Binding an exposed patch of beta sheet is an awkward chemical problem. Backbone hydrogen bonds demand precise alignment, while the side chains around them mix greasy, aromatic and charged surfaces. Here the patch belongs to a beta/gamma crystallin from Micromonospora, and the binder is a nanobody. Every structure and outcome below comes from a computer model, so the effects are plausible but untested.

The target sequence: MAKNVQDRRGGWRRAKIVGLLAAAATVGTLASATPAFASTGTTTVCSKGNYGSQLVFVNRGGFATFVMPPGKCTSVHFGKYRSERVDVYGYNGAKVFLGYAYINDWKRSTFNTYGSIPGSPYFKLSVS

The starting nanobody: QVQLQESGGGLVQAGGSLRLSCAVSGSISSIQNMDWYRQAPGKQRELVASLTSGGRTNYADSVKGRFTITRDNAKNTVYLQMNSLKPEDTAVYYCHAVAQGRGDDYIVKAYWGQGTQVTVSS

Backbone model:
């Protein structure tokens, strides 16, 4: 193939540049995705009852947030699944399963926990 | 509204068996988890058996191999088969369900039954 052979030295530079651009674009895409994941793809838990609250990400080897005491919130930033199960736990002397929800990692999801332990704990999921 | 109704409690001799039932009724979108808890006099309420909507079970160490939790999805009913009962199993047994109600908001709540007494005589 005369086109390949003759342009191989210049094509090698262009192919290198294309390969580097693809690699740089891939790296740049990963770097630019970090700020987008910080603003979207944020999952937050806020404790608004008399108990601590924790999210557990089942599809991530059981990754668990810190237990957020009453009045406190924490966030994690993930971006992989369009549907990911999140388990919610409450803590006030006892560990209580509050339920689960599926979230889209590309959306902002907030779990607000309410009520009391002992008593009737619950949570509300808001998506924006 | 969501209601939980337990049945099947009573007096039984040590080594005997009982089967508890808990029927869930009301305006429910989905049941995420159904559990049995128990509370002996002077003690805190403790988890006995747990069953997820996906069928995964979890048991307290004190009842493993003796108790079995099962569910009939068509009847929205959970069962606790209790075998080889011991006096230490004497308690009020509570059904507990975690469910999403019907509606526009995504709200998940825990619901409790009234409890059923299990008494195991020695």
């Amino acid at each position: 193939m005369a086109k390949n052979v003759q342009d191989r030295r210049g094509g090698w530079r262009r192919a290198k540049i294309v390969g580097l651009l693809a690699a740089a674009a891939t790296v740049g895409t990963l770097a630019s995705a970090t700020p987008a994941f910080a603003s979207t793809g944020t999952t937050t838990v806020c404790s608004k009852g008399n108990y601590g609250s924790q999210l557990v990400f089942v599809n991530r080897g059981g990754f668990a947030t810190f237990v957020m005491p009453p009045g406190k919130c924490t966030s994690v930033h993930f971006g992989k699944y369009r549907s990911e199960r999140v388990d919610v736990y409450g803590y006030n002397g006892a560990k209580v399963f509050l339920g689960y929800a599926y979230i889209n990692d590309w959306k902002r999801s907030t779990f607000n926990t309410y009520g009391s332990i002992p008593g009737s704990p619950y949570f509300k999921l808001s998506v924006s | 509204q969501v209601q939980l109704q337990e049945s099947g409690g009573g007096l039984v001799q040590a080594g005997g068996s009982l089967r508890l039932s808990c029927a869930v009724s009301g305006s429910i979108s989905s049941i995420q988890n159904m559990d049995w808890y128990r509370q002996a006099p002077g003690k805190q309420r403790e988890l006995v058996a747990s069953l997820t909507s996906g069928g995964r079970t979890n048991y307290a160490d004190s009842v493993k191999g003796r108790f079995t939790i099962t569910r009939d999805n068509a009847k929205n009913t959970v069962y606790l088969q209790m075998n080889s009962l011991k006096p230490e199993d004497t308690a009020v047994y509570y059904c507990h369900a975690v469910a999403q109600g019907r509606g526009d908001d995504y709200i998940v709540k825990a619901y409790w039954g009234q409890g059923t007494q299990v008494t195991v005589s020695s």

Numbering runs sequentially along each chain, without an antibody numbering scheme. Initially, the nanobody's CDR3 loop lies along target residues Y122 to L125, while CDR1 and CDR2 reach F97, G99 and Y100. Each candidate makes one replacement in the working design, the best nanobody so far.

## Tyrosine at 32

What is Q32->Y expected to do to binding? It is predicted to weaken it sharply. In CDR1, Q32 rests against target G99 and Y100 and hydrogen-bonds to the backbone of Y100. With tyrosine, the model finds no reliable bound arrangement, perhaps because a rigid ring cannot reproduce glutamine's flexible reach and amide bond.

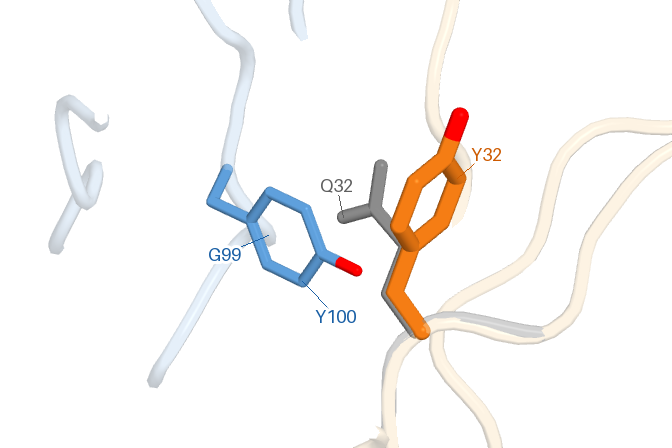
Q32->Y overlaid on the earlier pose near target G99 and Y100, with the old side chain gray, the new one orange and target residues blue. The close-ups each come from a single predicted structure, whose polar contacts are dashed; the text counts only contacts that most of the models share.

## Lysine at 106

Would skipping Y106->K mean missing a better binder? No, predicted binding falls steeply. Y106, in CDR3, touches target A101, F123 and L125, hydrogen-bonds to the backbone of Y100, and pairs its own backbone with L125. The lysine candidate has no convincing placement, suggesting that a charge suits these nonpolar neighbors poorly.

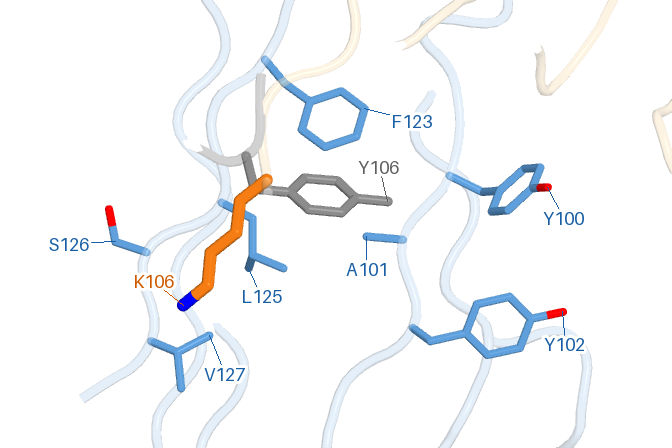
Y106->K overlaid on the earlier pose, near target Y100, A101, F123 and L125.

## Aspartate at 106

How would a nanobody differing only by Y106->D compare? Its predicted affinity is much lower, and its position on the target is uncertain. Aspartate offers little to cover target F123 and L125 and is a poor strand former. With both charges faring badly, this position seems to prefer a hydrophobic residue.

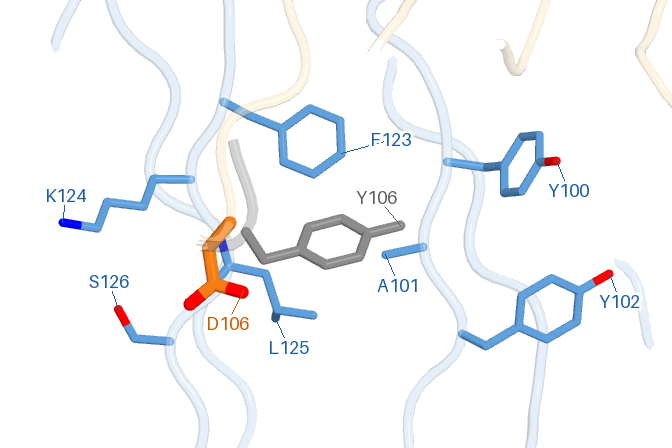
Y106->D overlaid on the earlier pose, near target Y100, A101, F123 and L125.

## Tyrosine at 33

What should we expect from N33->Y? The prediction is a large loss of binding. N33, in CDR1, sits against target F97. Tyrosine could in principle stack on that ring, but no dependable complex emerges, possibly because there is too little room.

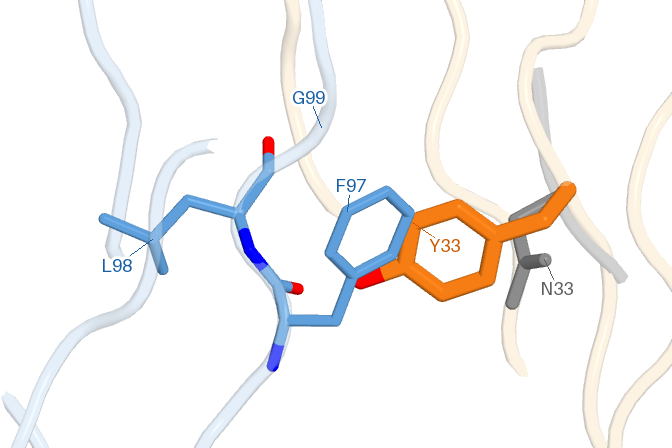
N33->Y overlaid on the earlier pose, beside target F97, L98 and G99.

## Isoleucine at 106

Is Y106->I worth keeping? Yes, it is predicted to bind far better, and it enters the working design. Isoleucine retains the backbone bond and packing with target L125, while giving up tyrosine's contacts with Y100, A101 and F123.

Lost contacts alone cannot explain a gain. One plausible reason is that isoleucine, which is hydrophobic and branched at its beta carbon, favors the extended shape needed to pair with the target strand.

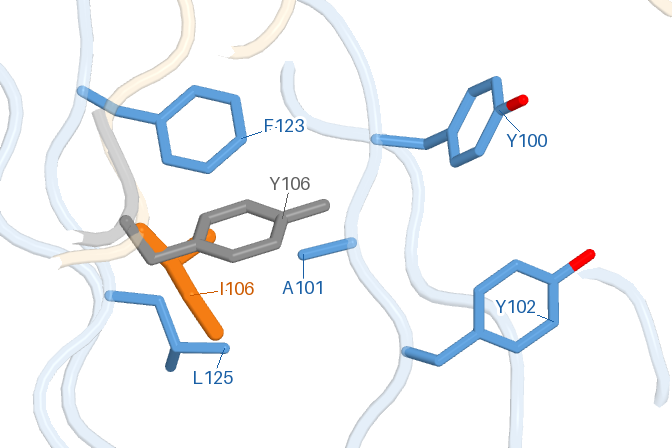
Y106->I with target Y100, A101, Y102, F123 and L125.

## Isoleucine at 108

Where does V108->I leave affinity? Far below the working design's, the model predicts. V108, in CDR3, both pairs its backbone with target F123 and nestles against that residue. Isoleucine adds just one carbon, yet the complex is no longer reliably placed, which hints at a very tight fit.

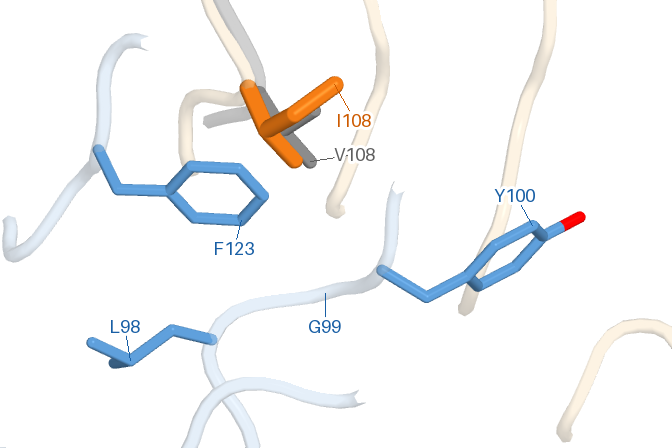
V108->I with target L98, G99, Y100 and F123.

## Tryptophan at 32

What effect is Q32->W likely to have? It is expected to diminish binding greatly, leaving no trustworthy pose. Tryptophan can donate a hydrogen bond, but its broad ring system probably cannot present it to the target's Y100 backbone as glutamine's slender side chain does.

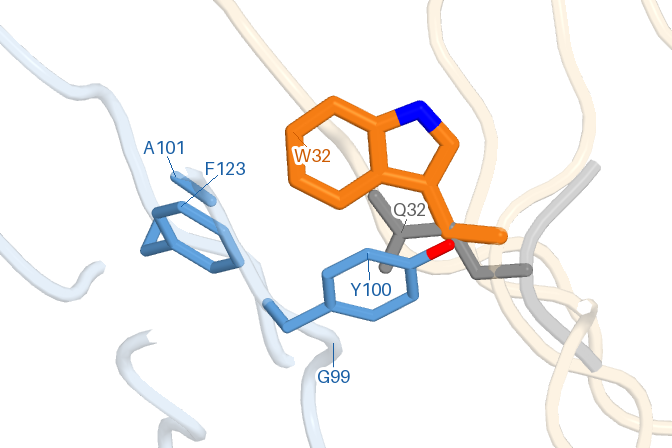
Q32->W with target G99, Y100, A101 and F123.

## Isoleucine at 32

Would we lose anything by passing over Q32->I? No, computed binding drops heavily, again without a settled complex. Isoleucine is much smaller than the aromatics, so bulk is unlikely to be the whole story. All three replacements remove the amide, pointing to the bond with target Y100 as the likely requirement.

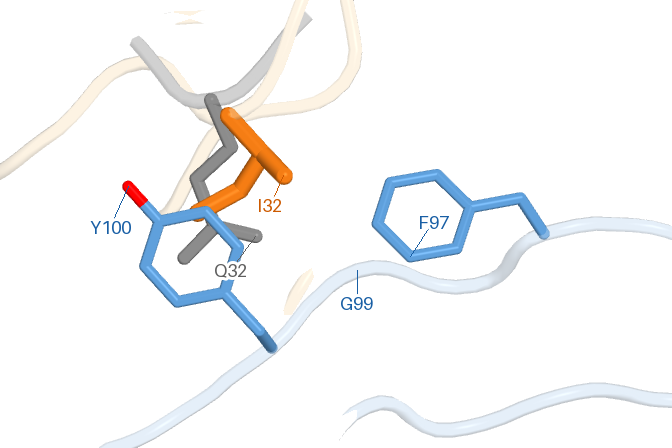
Q32->I overlaid on the earlier pose, near target F97, G99 and Y100.

## Leucine at 101

How does a version carrying G101->L compare? Its predicted affinity is higher, and it becomes the working design. Neither glycine nor leucine at this CDR3 position touches the target consistently, and nanobody Q32 loses its packing on target G99. The contacts do not explain the gain, though replacing glycine may make the loop less floppy.

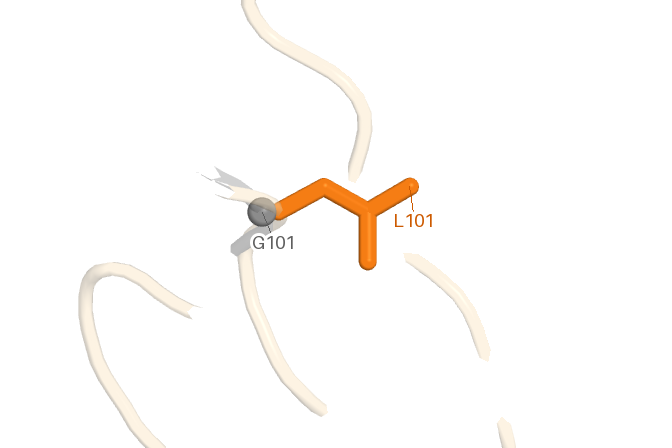
G101->L, with no target residue near enough to be drawn.

## Leucine at 107

What is the expected effect of I107->L? Binding is predicted to weaken. I107, in CDR3, lies against target K124, and leucine keeps that contact while also reaching Y122. The extra touch brings no net benefit, perhaps because losing the beta branch makes this stretch less inclined to form a strand.

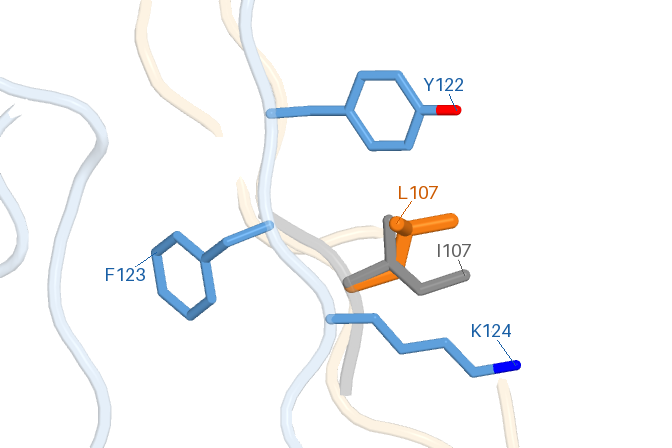
I107->L with target Y122, F123 and K124.

## Threonine at 108

Does V108->T deserve a place? No, modelled binding declines sharply, and no credible pose remains. Threonine has nearly valine's shape but trades a methyl for a hydroxyl. The spot against target F123 therefore appears to need nonpolar character as well as the proper size.

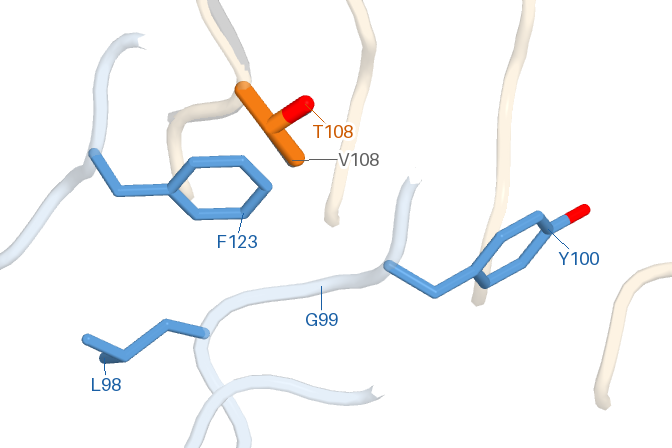
V108->T with target L98, G99, Y100 and F123.

## Valine at 106

Suppose the only difference is I106->V: does affinity change? It is predicted to stay about the same, so the working design retains isoleucine. Valine preserves both the backbone bond and the packing with target L125. That fits the idea that a hydrophobic beta branch matters here more than the extra carbon.

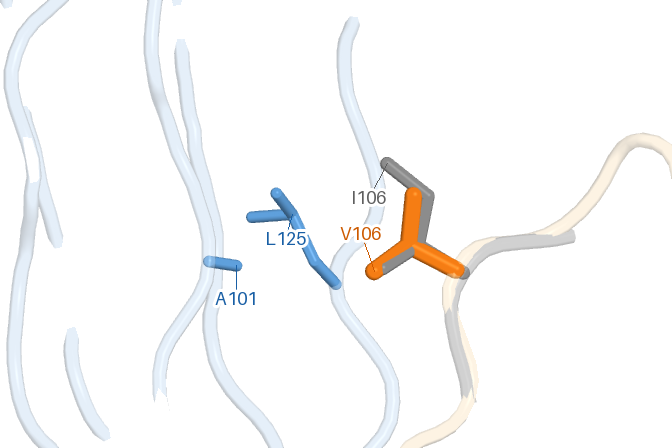
I106->V with target A101 and L125.

## Leucine at 108

What does the model expect of V108->L? It expects much weaker binding and cannot place the nanobody with confidence. Leucine is nonpolar, but it is longer than valine and branches farther out, which probably disturbs the close backbone pairing with target F123.

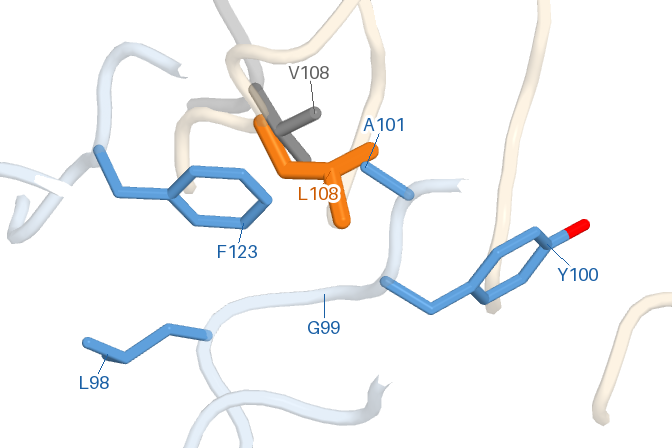
V108->L overlaid on the earlier pose, near target L98, G99, Y100, A101 and F123.

## Lysine at 105

Would leaving out D105->K cost us a better binder? No, it is predicted to bind far worse. D105, in CDR3, leans on target K124 and forms a salt bridge with it, whereas lysine makes no lasting target contact. The nanobody shifts, bringing its V98 onto target F97 and breaking the bond between its S53 and target Y100. Turning charge attraction into repulsion is the likely cause.

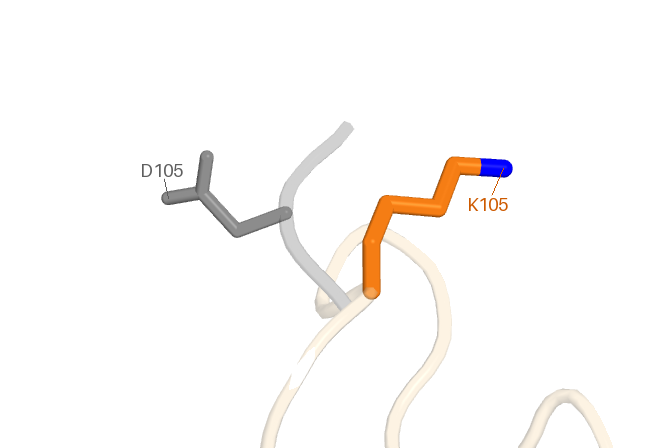
D105->K with the old binder overlaid on the new pose, and no target residue near enough to be drawn.

## Proline at 98

How would affinity compare with V98->P as the sole change? It is predicted to be higher, and proline joins the working design. At this CDR3 position, valine only grazes target F97, L98 and G99, while proline settles against them.

The nanobody's framework also engages: Y37 meets target V96 and hydrogen-bonds to the backbone of F97, and Q44 touches target G93. Nanobody S53 loses its bond to target Y100. Proline's compact ring may let the two proteins sit closer, outweighing that loss.

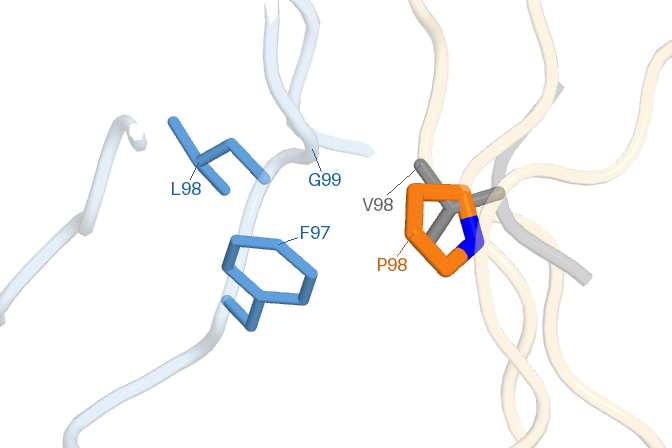
V98->P with target F97, L98 and G99.

## Tyrosine at 108

What is V108->Y expected to do? Predicted binding falls drastically, with no well-defined complex. An aromatic partner for target F123 sounds attractive, but a site that rejects even isoleucine is unlikely to have room for a ring.

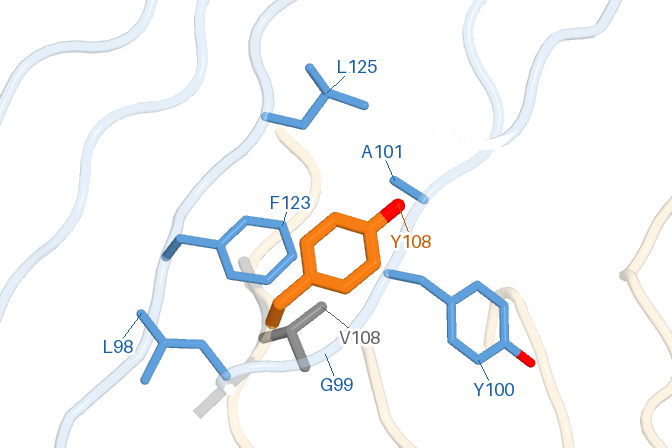
V108->Y overlaid on the earlier pose, near target L98, G99, Y100, A101, F123 and L125.

## What this target wants

The best design combines V98->P/G101->L/Y106->I. It is predicted to bind far better than the starting nanobody, with a confidently modelled interface.

Its sequence: QVQLQESGGGLVQAGGSLRLSCAVSGSISSIQNMDWYRQAPGKQRELVASLTSGGRTNYADSVKGRFTITRDNAKNTVYLQMNSLKPEDTAVYYCHAPAQLRGDDIIVKAYWGQGTQVTVSS

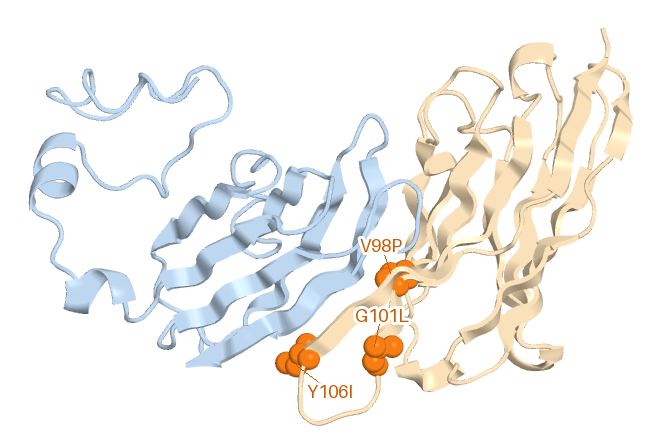
The whole final complex, with the target pale blue, the binder pale orange and side chains that differ from the start as orange spheres.

Above all, the predictions favor a CDR3 that pairs like a strand, with nanobody I106, V108 and A110 making backbone bonds to target L125, F123 and P121, respectively. Hydrophobic, beta-branched side chains suit this stretch: isoleucine or valine at 106, isoleucine at 107, and valine alone among those tried at 108. An acidic residue at 105 complements target K124.

Across target V96 to Y100, the predictions favor the nanobody's glutamine at 32, its small asparagine at 33 and proline at 98. Nanobody Y37, H96 and W112 add contacts here, though none was varied. Leucine at 101 appears to help indirectly.

The choices to avoid, according to the model, are aromatics at 32 or 33, loss of the amide at 32, a positive charge at 105, either charge at 106, and anything larger or more polar than valine at 108.